The target was PDZ domain-containing protein 8 (Pdzd8) from Drosophila melanogaster: HQESLRRASALVSLNFVMQFLFHEFKNSNRVRKWFYRKLSIELDELISKTTTGKLLDKLTIKELELGDQFPDVKSLSVHNVELDKDEQRIENLDLLLDINYVGNFTTSIDADMVLGKKGSITLRVKQLSGMARLQFTRKPYTHWSISFLGDPELILDIESKYQGRQMQSNITNLISNQIRKAVRRKHTLPNYKLRYKP

The starting antibody Fv, with heavy (H:) and light (L:) chains each numbered sequentially, was: VH: QVQLVQSGAEVKKPGASVKVSCKASGGTFSNYAIHWVRQAPGQGLEWIGYIIPFFGITEYNQKFKNRVTMTRDTSTSTAYMELSRLRSEDTAVYYCARGSYTSSGYEYFDYWGQGTTLTVSS VL: DIQMTQSPSSLSASVGDRVTITCKASQSVRYSGDSYMNWYQQKPGKAPKLLIYYASSLQSGVPSRFSGSGSGTDFTLTISPVQAEDFATYYCQQSYSDPYTFGAGTKLELK

Computed backbone of the complex, before any changes:
């Protein structure tokens, strides 16, 4: 019980620092370009892996807003630590984080389709919650990766348009389901993304 | 009032192809996924895949992905499933079904076609 | 692939009986508090008909004598009281992940 109270106090401090840094840096060009690049990679993979990609000429990210909050960390624990032979530096570090995100990350994507057709989607993340694994490793090179241990709770607001007109709700619901399936396939264990060393 | 009407029975030899149609009426066609499910004689149900007519998005059960092609014609509100390199094991009734999605992304098949009997015999 | 195991494969009942059919998924089909499980009824020579979605939600036009329960991996369809028109084969189906899969079916026969 005393240990849980100390962990709760440390988490409050952690969350305060993270929220401060988020608000200080969310509008920086470097941070925004990093998120833009990561989203572009995901969109390119979506085009290459689906039959829908055959109908698309170009996807353009028209809006990328990081939202008004950093994810709240409800718990943090060290799952695994491995040190080098001299015990001087970390070779592997696994962290488990219970996160709750309600920061309204928003992106708008325009699609240029074949035959001159136009589509657009605006996506806002209302909630992303789950147990995440954050890994650091030096092999084969130094990088971080993040993945969810199980299917995260993901609540999205989606608006979609075709030729300038709002699409019906069943299509929007279908798009939401495809996004949830993609998150489950690519960002839930055993899946993770490699990150380049700064 | 939603109805799905499928094309008639087919008899094919091994190695041939079949194309089954599914015409929707009484509702919006483009906005709903059209799934294909088959049932071999005396057996249970097996999911083949779906097409989303508005986008042309398809997903196939890995068992069939090298032999199945799903297409649609939105002007006639018709979905098609083509199965190639037929075998005797492909003898079954083939159903189309409309997939409805809830706002939470849950899918269920609310309307089904009457079925198309395919017989593959040597 | 998620394997759906139904039991029993068949059962006999009289009109007025209470029958219970079970379905077990090889992994959880629960997402965001909801279980992605459907139940269908199929009579000979006919297409399947949706009875239950979301594990427990009754489709419009389906009599209240049908009920579904369960969550995660273990699901139950209950028919009480059984009527003459209920003698059919019943299938569970998960809509959690591709490929969608069905149970092998449970045939309900007149005793």
């Amino acid at each position: 019980h005393q240990e849980s109270l100390r962990r709760a106090s440390a988490l409050v401090s952690l969350n305060f620092v993270m929220q401060f840094l988020f608000h200080e840096f969310k509008n920086s060009n470097r941070v925004r370009k990093w998120f833009y690049r990561k989203l572009s990679i995901e969109l390119d993979e979506l085009i290459s892996k689906t039959t829908t990609g055959k109908l698309l000429d170009k996807l353009t990210i028209k809006e990328l807003e990081l939202g008004d909050q950093f994810p709240d960390v409800k718990s943090l624990s060290v799952h695994n630590v491995e040190l080098d032979k001299d015990e001087q530096r970390i070779e592997n570090l696994d962290l488990l984080l219970d996160i709750n995100y309600v920061g309204n990350f928003t992106t708008s994507i325009d699609a240029d389709m074949v035959l001159g057709k136009k589509g657009s989607i605006t996506l806002r993340v209302k909630q992303l919650s789950g147990m995440a694994r954050l890994q650091f490793t030096r092999k084969p090179y130094t990088h971080w990766s993040i993945s969810f241990l199980g299917d995260p709770e993901l609540i999205l607001d989606i608006e979609s348009k075709y030729q300038g007109r709002q699409m019906q709700s069943n299509i929007t619901n279908l798009i939401s389901n495809q996004i949830r399936k993609a998150v489950r396939r690519k960002h839930t264990l055993p899946n993770y993304k490699l990150r380049y060393k700064p | 009032q939603v109805q799905l009407v499928q094309s008639g029975a087919e008899v094919k030899k091994p190695g041939a192809s079949v194309k089954v149609s599914c015409k929707a009426s009484g509702g919006t066609f483009s906005n709903y996924a059209i799934h294909w499910v088959r049932q071999a004689p005396g057996q249970g149900l097996e999911w083949i895949g779906y097409i989303i007519p508005f986008f042309g998005i398809t997903e196939y059960n890995q068992k069939f992905k090298n032999r199945v092609t799903m297409t649609r014609d939105t002007s006639t509100s018709t979905a098609y499933m083509e199965l190639s390199r037929l075998r005797s094991e492909d003898t079954a009734v083939y159903y189309c079904a409309r997939g409805s999605y809830t706002s939470s992304g849950y899918e269920y098949f609310d309307y089904w076609g009457q079925g198309t009997t395919l017989t593959v015999s040597s | 692939d998620i394997q759906m195991t139904q039991s029993p494969s068949s059962l006999s009942a009289s009109v007025g009986d209470r029958v219970t059919i079970t379905c077990k998924a090889s992994q959880s089909v629960r997402y965001s508090g909801d279980s992605y499980m459907n139940w269908y009824q199929q009579k000979p020579g006919k297409a399947p008909k949706l009875l239950i979605y979301y594990a427990s939600s009754l489709q419009s036009g389906v009599p209240s004598r049908f009920s579904g329960s369960g969550s995660g991996t273990d699901f139950t369809l209950t028919i009480s009281p059984v009527q003459a028109e209920d003698f059919a084969t019943y299938y569970c189906q998960q809509s959690y992940s591709d490929p969608y899969t069905f149970g092998a079916g449970t045939k309900l026969e007149l005793k």

All structures and binding outcomes here were computed, not measured in an assay.

## Trial 1

H:p.Asn31Ser and L:p.Ser97Asp altered CDR-H1 and CDR-L3. The original contacts were unknown because the starting design could not be placed reliably on the target. Predicted binding after these substitutions was just as poor. Placement stayed uncertain, and the starting sequence remained the working design.

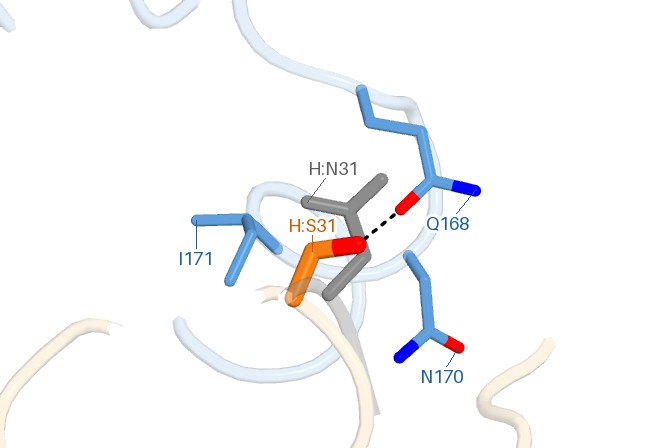
H:p.Asn31Ser, old side chain gray and new orange, with target Gln168, Asn170 and Ile171 in blue. The close-ups each come from a single predicted structure, whose polar contacts are dashed; the text counts only contacts that most of the models share.

## Trial 2

H:p.Phe54Leu, H:p.Glu59Gly and L:p.Arg30Ser trimmed CDR-H2 and CDR-L1 side chains with no established partners. The variant was predicted to engage the target as weakly as the working design. No dependable contacts emerged, and it was dropped.

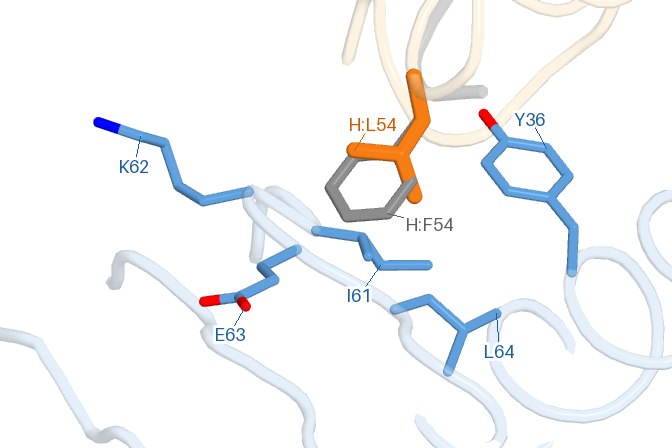
H:p.Phe54Leu with target Tyr36 and Ile61 to Leu64, the old binder overlaid on the new pose.

## Trial 3

H:p.Phe54Leu and L:p.Arg30Ser returned with L:p.Tyr54Ala in CDR-L2, again at positions without known contacts. Engineered into the working design, they left predicted binding equally poor. The pose remained unresolved, and none was kept.

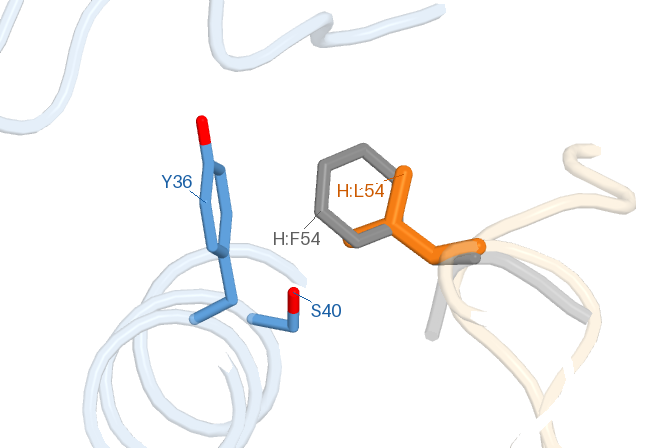
H:p.Phe54Leu with target Tyr36 and Ser40, the old binder overlaid on the new pose.

## Trial 4

H:p.Ala33Val and H:p.Ile57Tyr enlarged CDR-H1 and CDR-H2 residues whose partners were likewise unknown. Predicted binding was on par with that of the working design. The added bulk produced no trustworthy pose and was discarded.

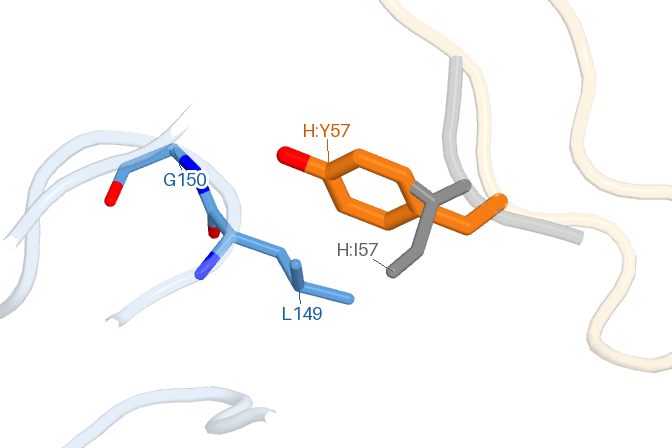
H:p.Ile57Tyr with target Leu149 and Gly150, the old binder overlaid on the new pose.

## Trial 5

H:p.Asn31Ser and H:p.Phe54Leu joined L:p.Tyr31Phe in CDR-L1; none of the old residues had assignable contacts. The variant was predicted to engage the target far more strongly, and became the working design.

L:Phe31 packed against target Pro152, Leu154, Arg180, Val183 and Arg184. H:Ser31 hydrogen-bonded to target Gln168, made a backbone hydrogen bond with Asn170 and rested on Ile171, which H:Leu54 only grazed. Losing the tyrosine hydroxyl plausibly suited a patch of nonpolar side chains and arginine stems. Only L:p.Tyr31Phe was previously untried, but the combination may have been necessary.

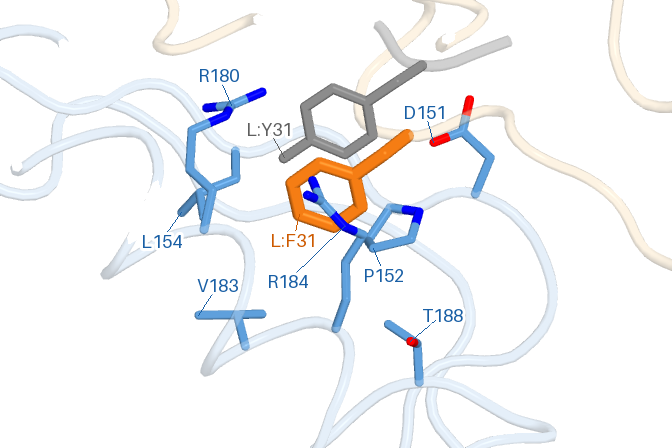
L:p.Tyr31Phe with target Pro152, Leu154, Arg180, Val183 and Arg184.

## Trial 6

H:p.Ile57Asn replaced a residue that brushed target Thr52, and H:p.Ser104Trp replaced a CDR-H3 serine that made a backbone hydrogen bond with target Arg180. Together they greatly loosened predicted binding and were rejected. The binder could no longer be placed reliably. Tryptophan may have crowded the target helix, or asparagine may have been too polar for its surroundings.

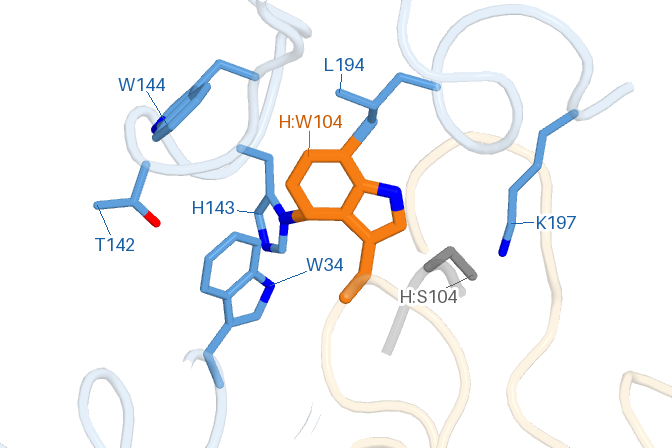
H:p.Ser104Trp with target Trp34, His143 and Trp144, the old binder overlaid on the new pose.

## Trial 7

H:p.Leu54Ile, H:p.Thr102Asp and L:p.Ser97Asp came next. H:Leu54 had grazed target Ile171, H:Thr102 had a backbone hydrogen bond with target Asn173, and L:Ser97 had no lasting partner. Predicted binding was worse than that of the working design, which stood.

Both heavy-chain positions kept their contacts, and L:Asp97 formed a salt bridge with target Arg185. Among other shifts, H:Glu59 gained a salt bridge with target Lys54, while H:Tyr50 lost its hydrogen bond to target Gln178 and CDR-L1 lost packing on target Pro152 and Glu153. The losses perhaps outweighed the new charge pairs.

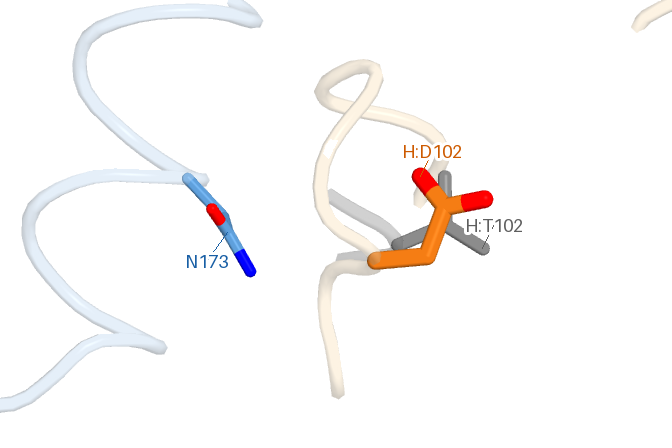
H:p.Thr102Asp with target Asn173.

## Trial 8

H:p.Leu54Ile and L:p.Ser97Asp were combined with H:p.Ser103Asp and L:p.Phe31Trp. H:Ser103 had skimmed target Asn173, and L:Phe31 had occupied the patch around target Leu154. The variant was predicted to engage the target far less strongly and was dropped.

L:Trp31 reached target Asp151 and His187 but lost Leu154, and L:Gly33 lost its backbone hydrogen bond with target Asp151. H:Ile54 met target Tyr162 and L:Asp97 paired with target Arg185, whereas H:Asp103 gained nothing. The larger ring may have displaced CDR-L1, although the added charge in CDR-H3 could also have hurt.

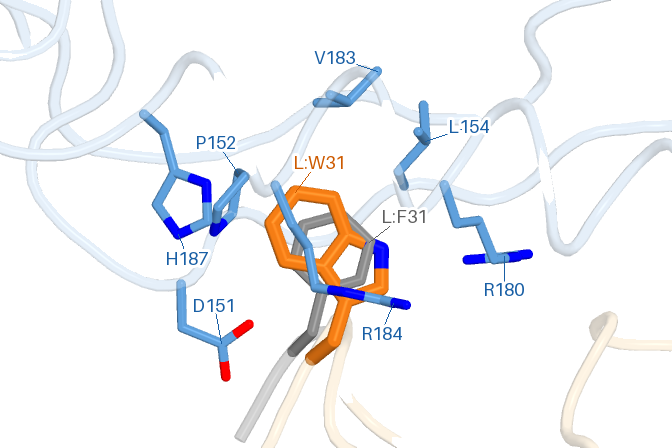
L:p.Phe31Trp with target Asp151, Leu154, Arg184 and His187.

## Trial 9

H:p.Gly27Tyr changed a CDR-H1 residue without stable target contact, and H:p.Phe55Trp enlarged a CDR-H2 ring resting on target Ile171. Engineered into the working design, they slightly tightened predicted binding, and both were carried forward.

H:Trp55 lay against target Met113, Tyr162, Met167 and Ile171, a hydrophobic patch suited to an aromatic ring. H:Tyr27 found no steady partner, though an indirect contribution remained possible.

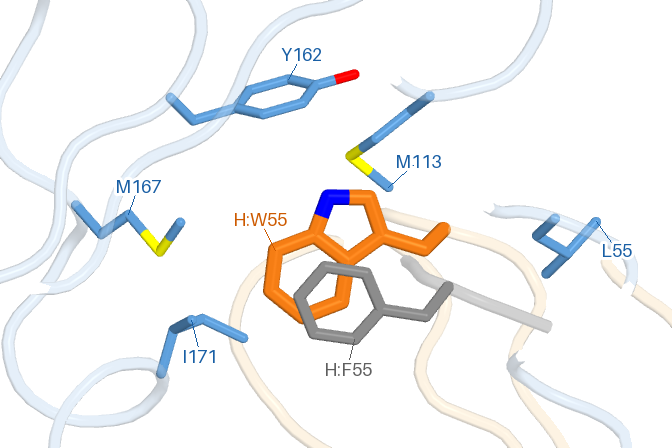
H:p.Phe55Trp with target Leu55, Met113, Tyr162, Met167 and Ile171.

## Trial 10

H:p.Trp55Phe restored the smaller ring at that patch, while L:p.Ser97Asp replaced the unengaged serine. Predicted binding was about level with that of the working design, which was retained.

H:Phe55 reached the same residues as tryptophan, suggesting that the larger ring was not essential. New links from L:Asp97 to target Arg185 and from H:Thr28 to target Gln168 brought no evident net gain.

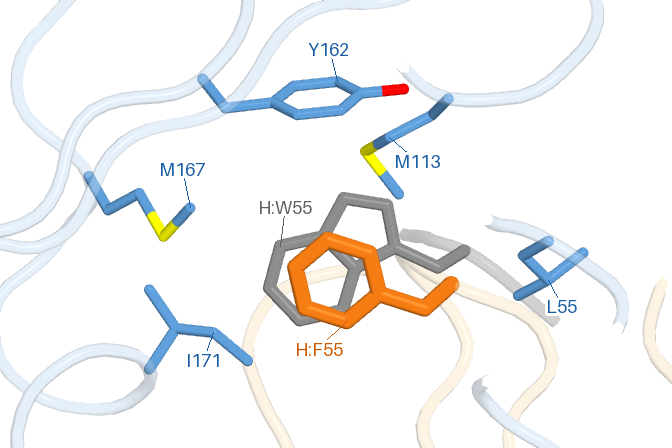
H:p.Trp55Phe with target Leu55, Met113, Tyr162, Met167 and Ile171.

## Trial 11

H:p.Thr58Pro, at a CDR-H2 position in faint contact with target Thr51, accompanied L:p.Ser97Asp. The variant was predicted to engage the target about as strongly as the working design and was not adopted. Proline kept that faint contact and the salt bridge to target Arg185 reappeared; both positions were probably peripheral.

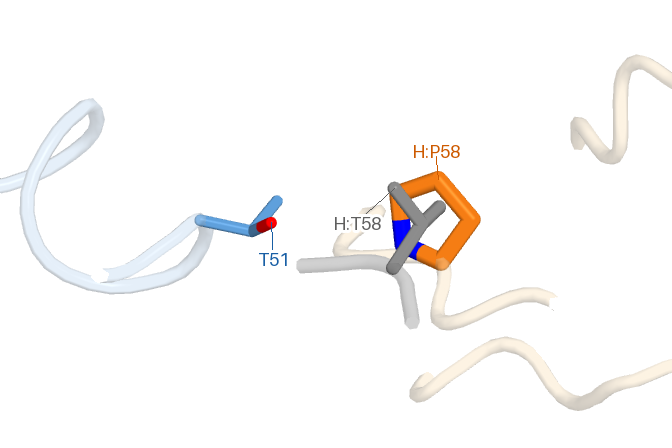
H:p.Thr58Pro with target Thr51.

## Trial 12

H:p.Tyr50Ser removed a CDR-H2 tyrosine hydrogen-bonded to target Gln178, and H:p.Trp55Phe again shrank the ring on the hydrophobic patch. The pair loosened predicted binding and was discarded.

H:Ser50 made no stable contact, while H:Phe55 touched target Leu55, Met113 and Tyr162 but no longer Met167 or Ile171. Because phenylalanine had been tolerated in trial 10, the likelier cause was serine's inability to reach target Gln178.

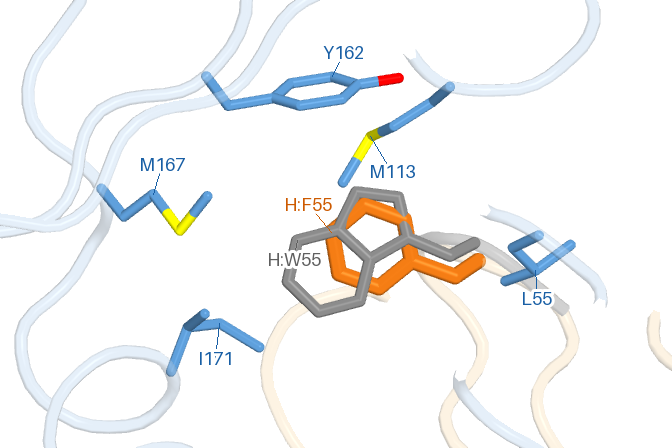
H:p.Trp55Phe with target Leu55, Met113, Tyr162, Met167 and Ile171.

## Trial 13

H:p.Leu54Ile was tried with H:p.Thr58Pro and L:p.Ser97Asp. By then, H:Leu54 lay against target Tyr162. Predicted binding was roughly on par with that of the working design, which stayed unchanged.

H:Ile54 preserved that packing, H:Pro58 brushed target Thr51, and L:Asp97 paired with target Arg185. H:Thr28 gained a hydrogen bond to target Gln168 while L:Phe31 lost target Val183, so gains and losses may have cancelled.

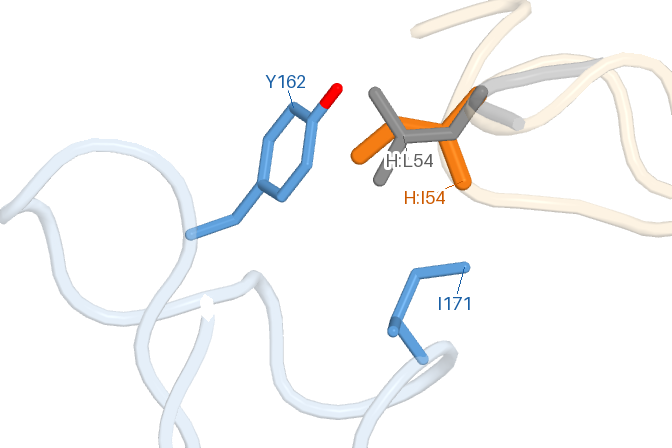
H:p.Leu54Ile with target Tyr162 and Ile171.

## Trial 14

H:p.Ala33Val enlarged a residue that scarcely reached target Leu174, and H:p.Leu54Ile reshaped the one against target Tyr162. The variant was predicted to engage the target slightly more strongly, and both substitutions were kept.

H:Val33 packed against target Leu174, and H:Ile54 stayed on target Tyr162. Valine plausibly filled a small hydrophobic gap, although it was never tested alone and had not rescued the unplaced binder in trial 4.

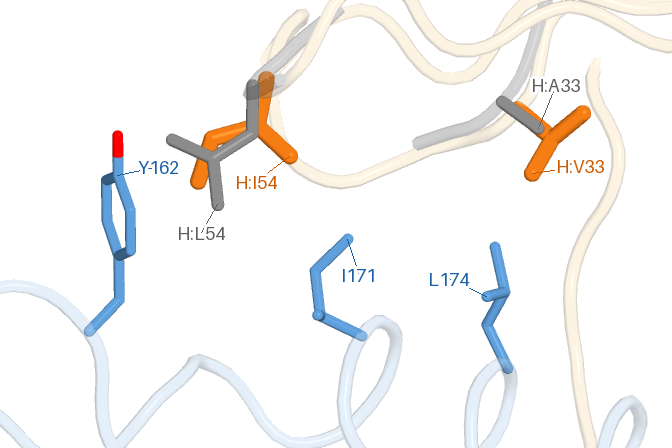
H:p.Leu54Ile and H:p.Ala33Val with target Tyr162, Ile171 and Leu174.

## What the predictions favored

The best design carried H:p.Gly27Tyr, H:p.Asn31Ser, H:p.Ala33Val, H:p.Phe54Ile, H:p.Phe55Trp and L:p.Tyr31Phe. It was predicted to bind far better than the start, with moderate confidence in its interface: VH: QVQLVQSGAEVKKPGASVKVSCKASGYTFSSYVIHWVRQAPGQGLEWIGYIIPIWGITEYNQKFKNRVTMTRDTSTSTAYMELSRLRSEDTAVYYCARGSYTSSGYEYFDYWGQGTTLTVSS VL: DIQMTQSPSSLSASVGDRVTITCKASQSVRFSGDSYMNWYQQKPGKAPKLLIYYASSLQSGVPSRFSGSGSGTDFTLTISPVQAEDFATYYCQQSYSDPYTFGAGTKLELK

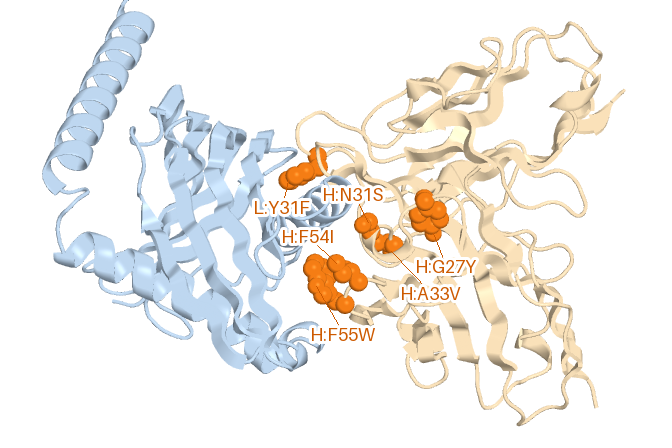
The final complex, target pale blue and binder pale orange, with substituted side chains as orange spheres.

The predictions favored nonpolar side chains sized to their patches: phenylalanine at L:31 between target Leu154 and Val183, an aromatic ring at H:55 near target Met167, leucine or isoleucine at H:54 against target Tyr162, and probably valine at H:33 against target Leu174.

They also favored keeping the hydrogen bonds from H:Ser31 to target Gln168 and from H:Tyr50 to target Gln178, along with backbone bonds from CDR-L1 to target Asp151 and from CDR-H3 to the target helix spanning Asn170 to Arg180. Salt bridges joined L:Arg30 to target Asp151 and L:Asp98 to target Lys181, but adding one at L:97 never accompanied an improvement. The changes to avoid, each judged only in combination, were tryptophan at L:31 or H:104, aspartate at H:102 or H:103, asparagine at H:57 and serine at H:50.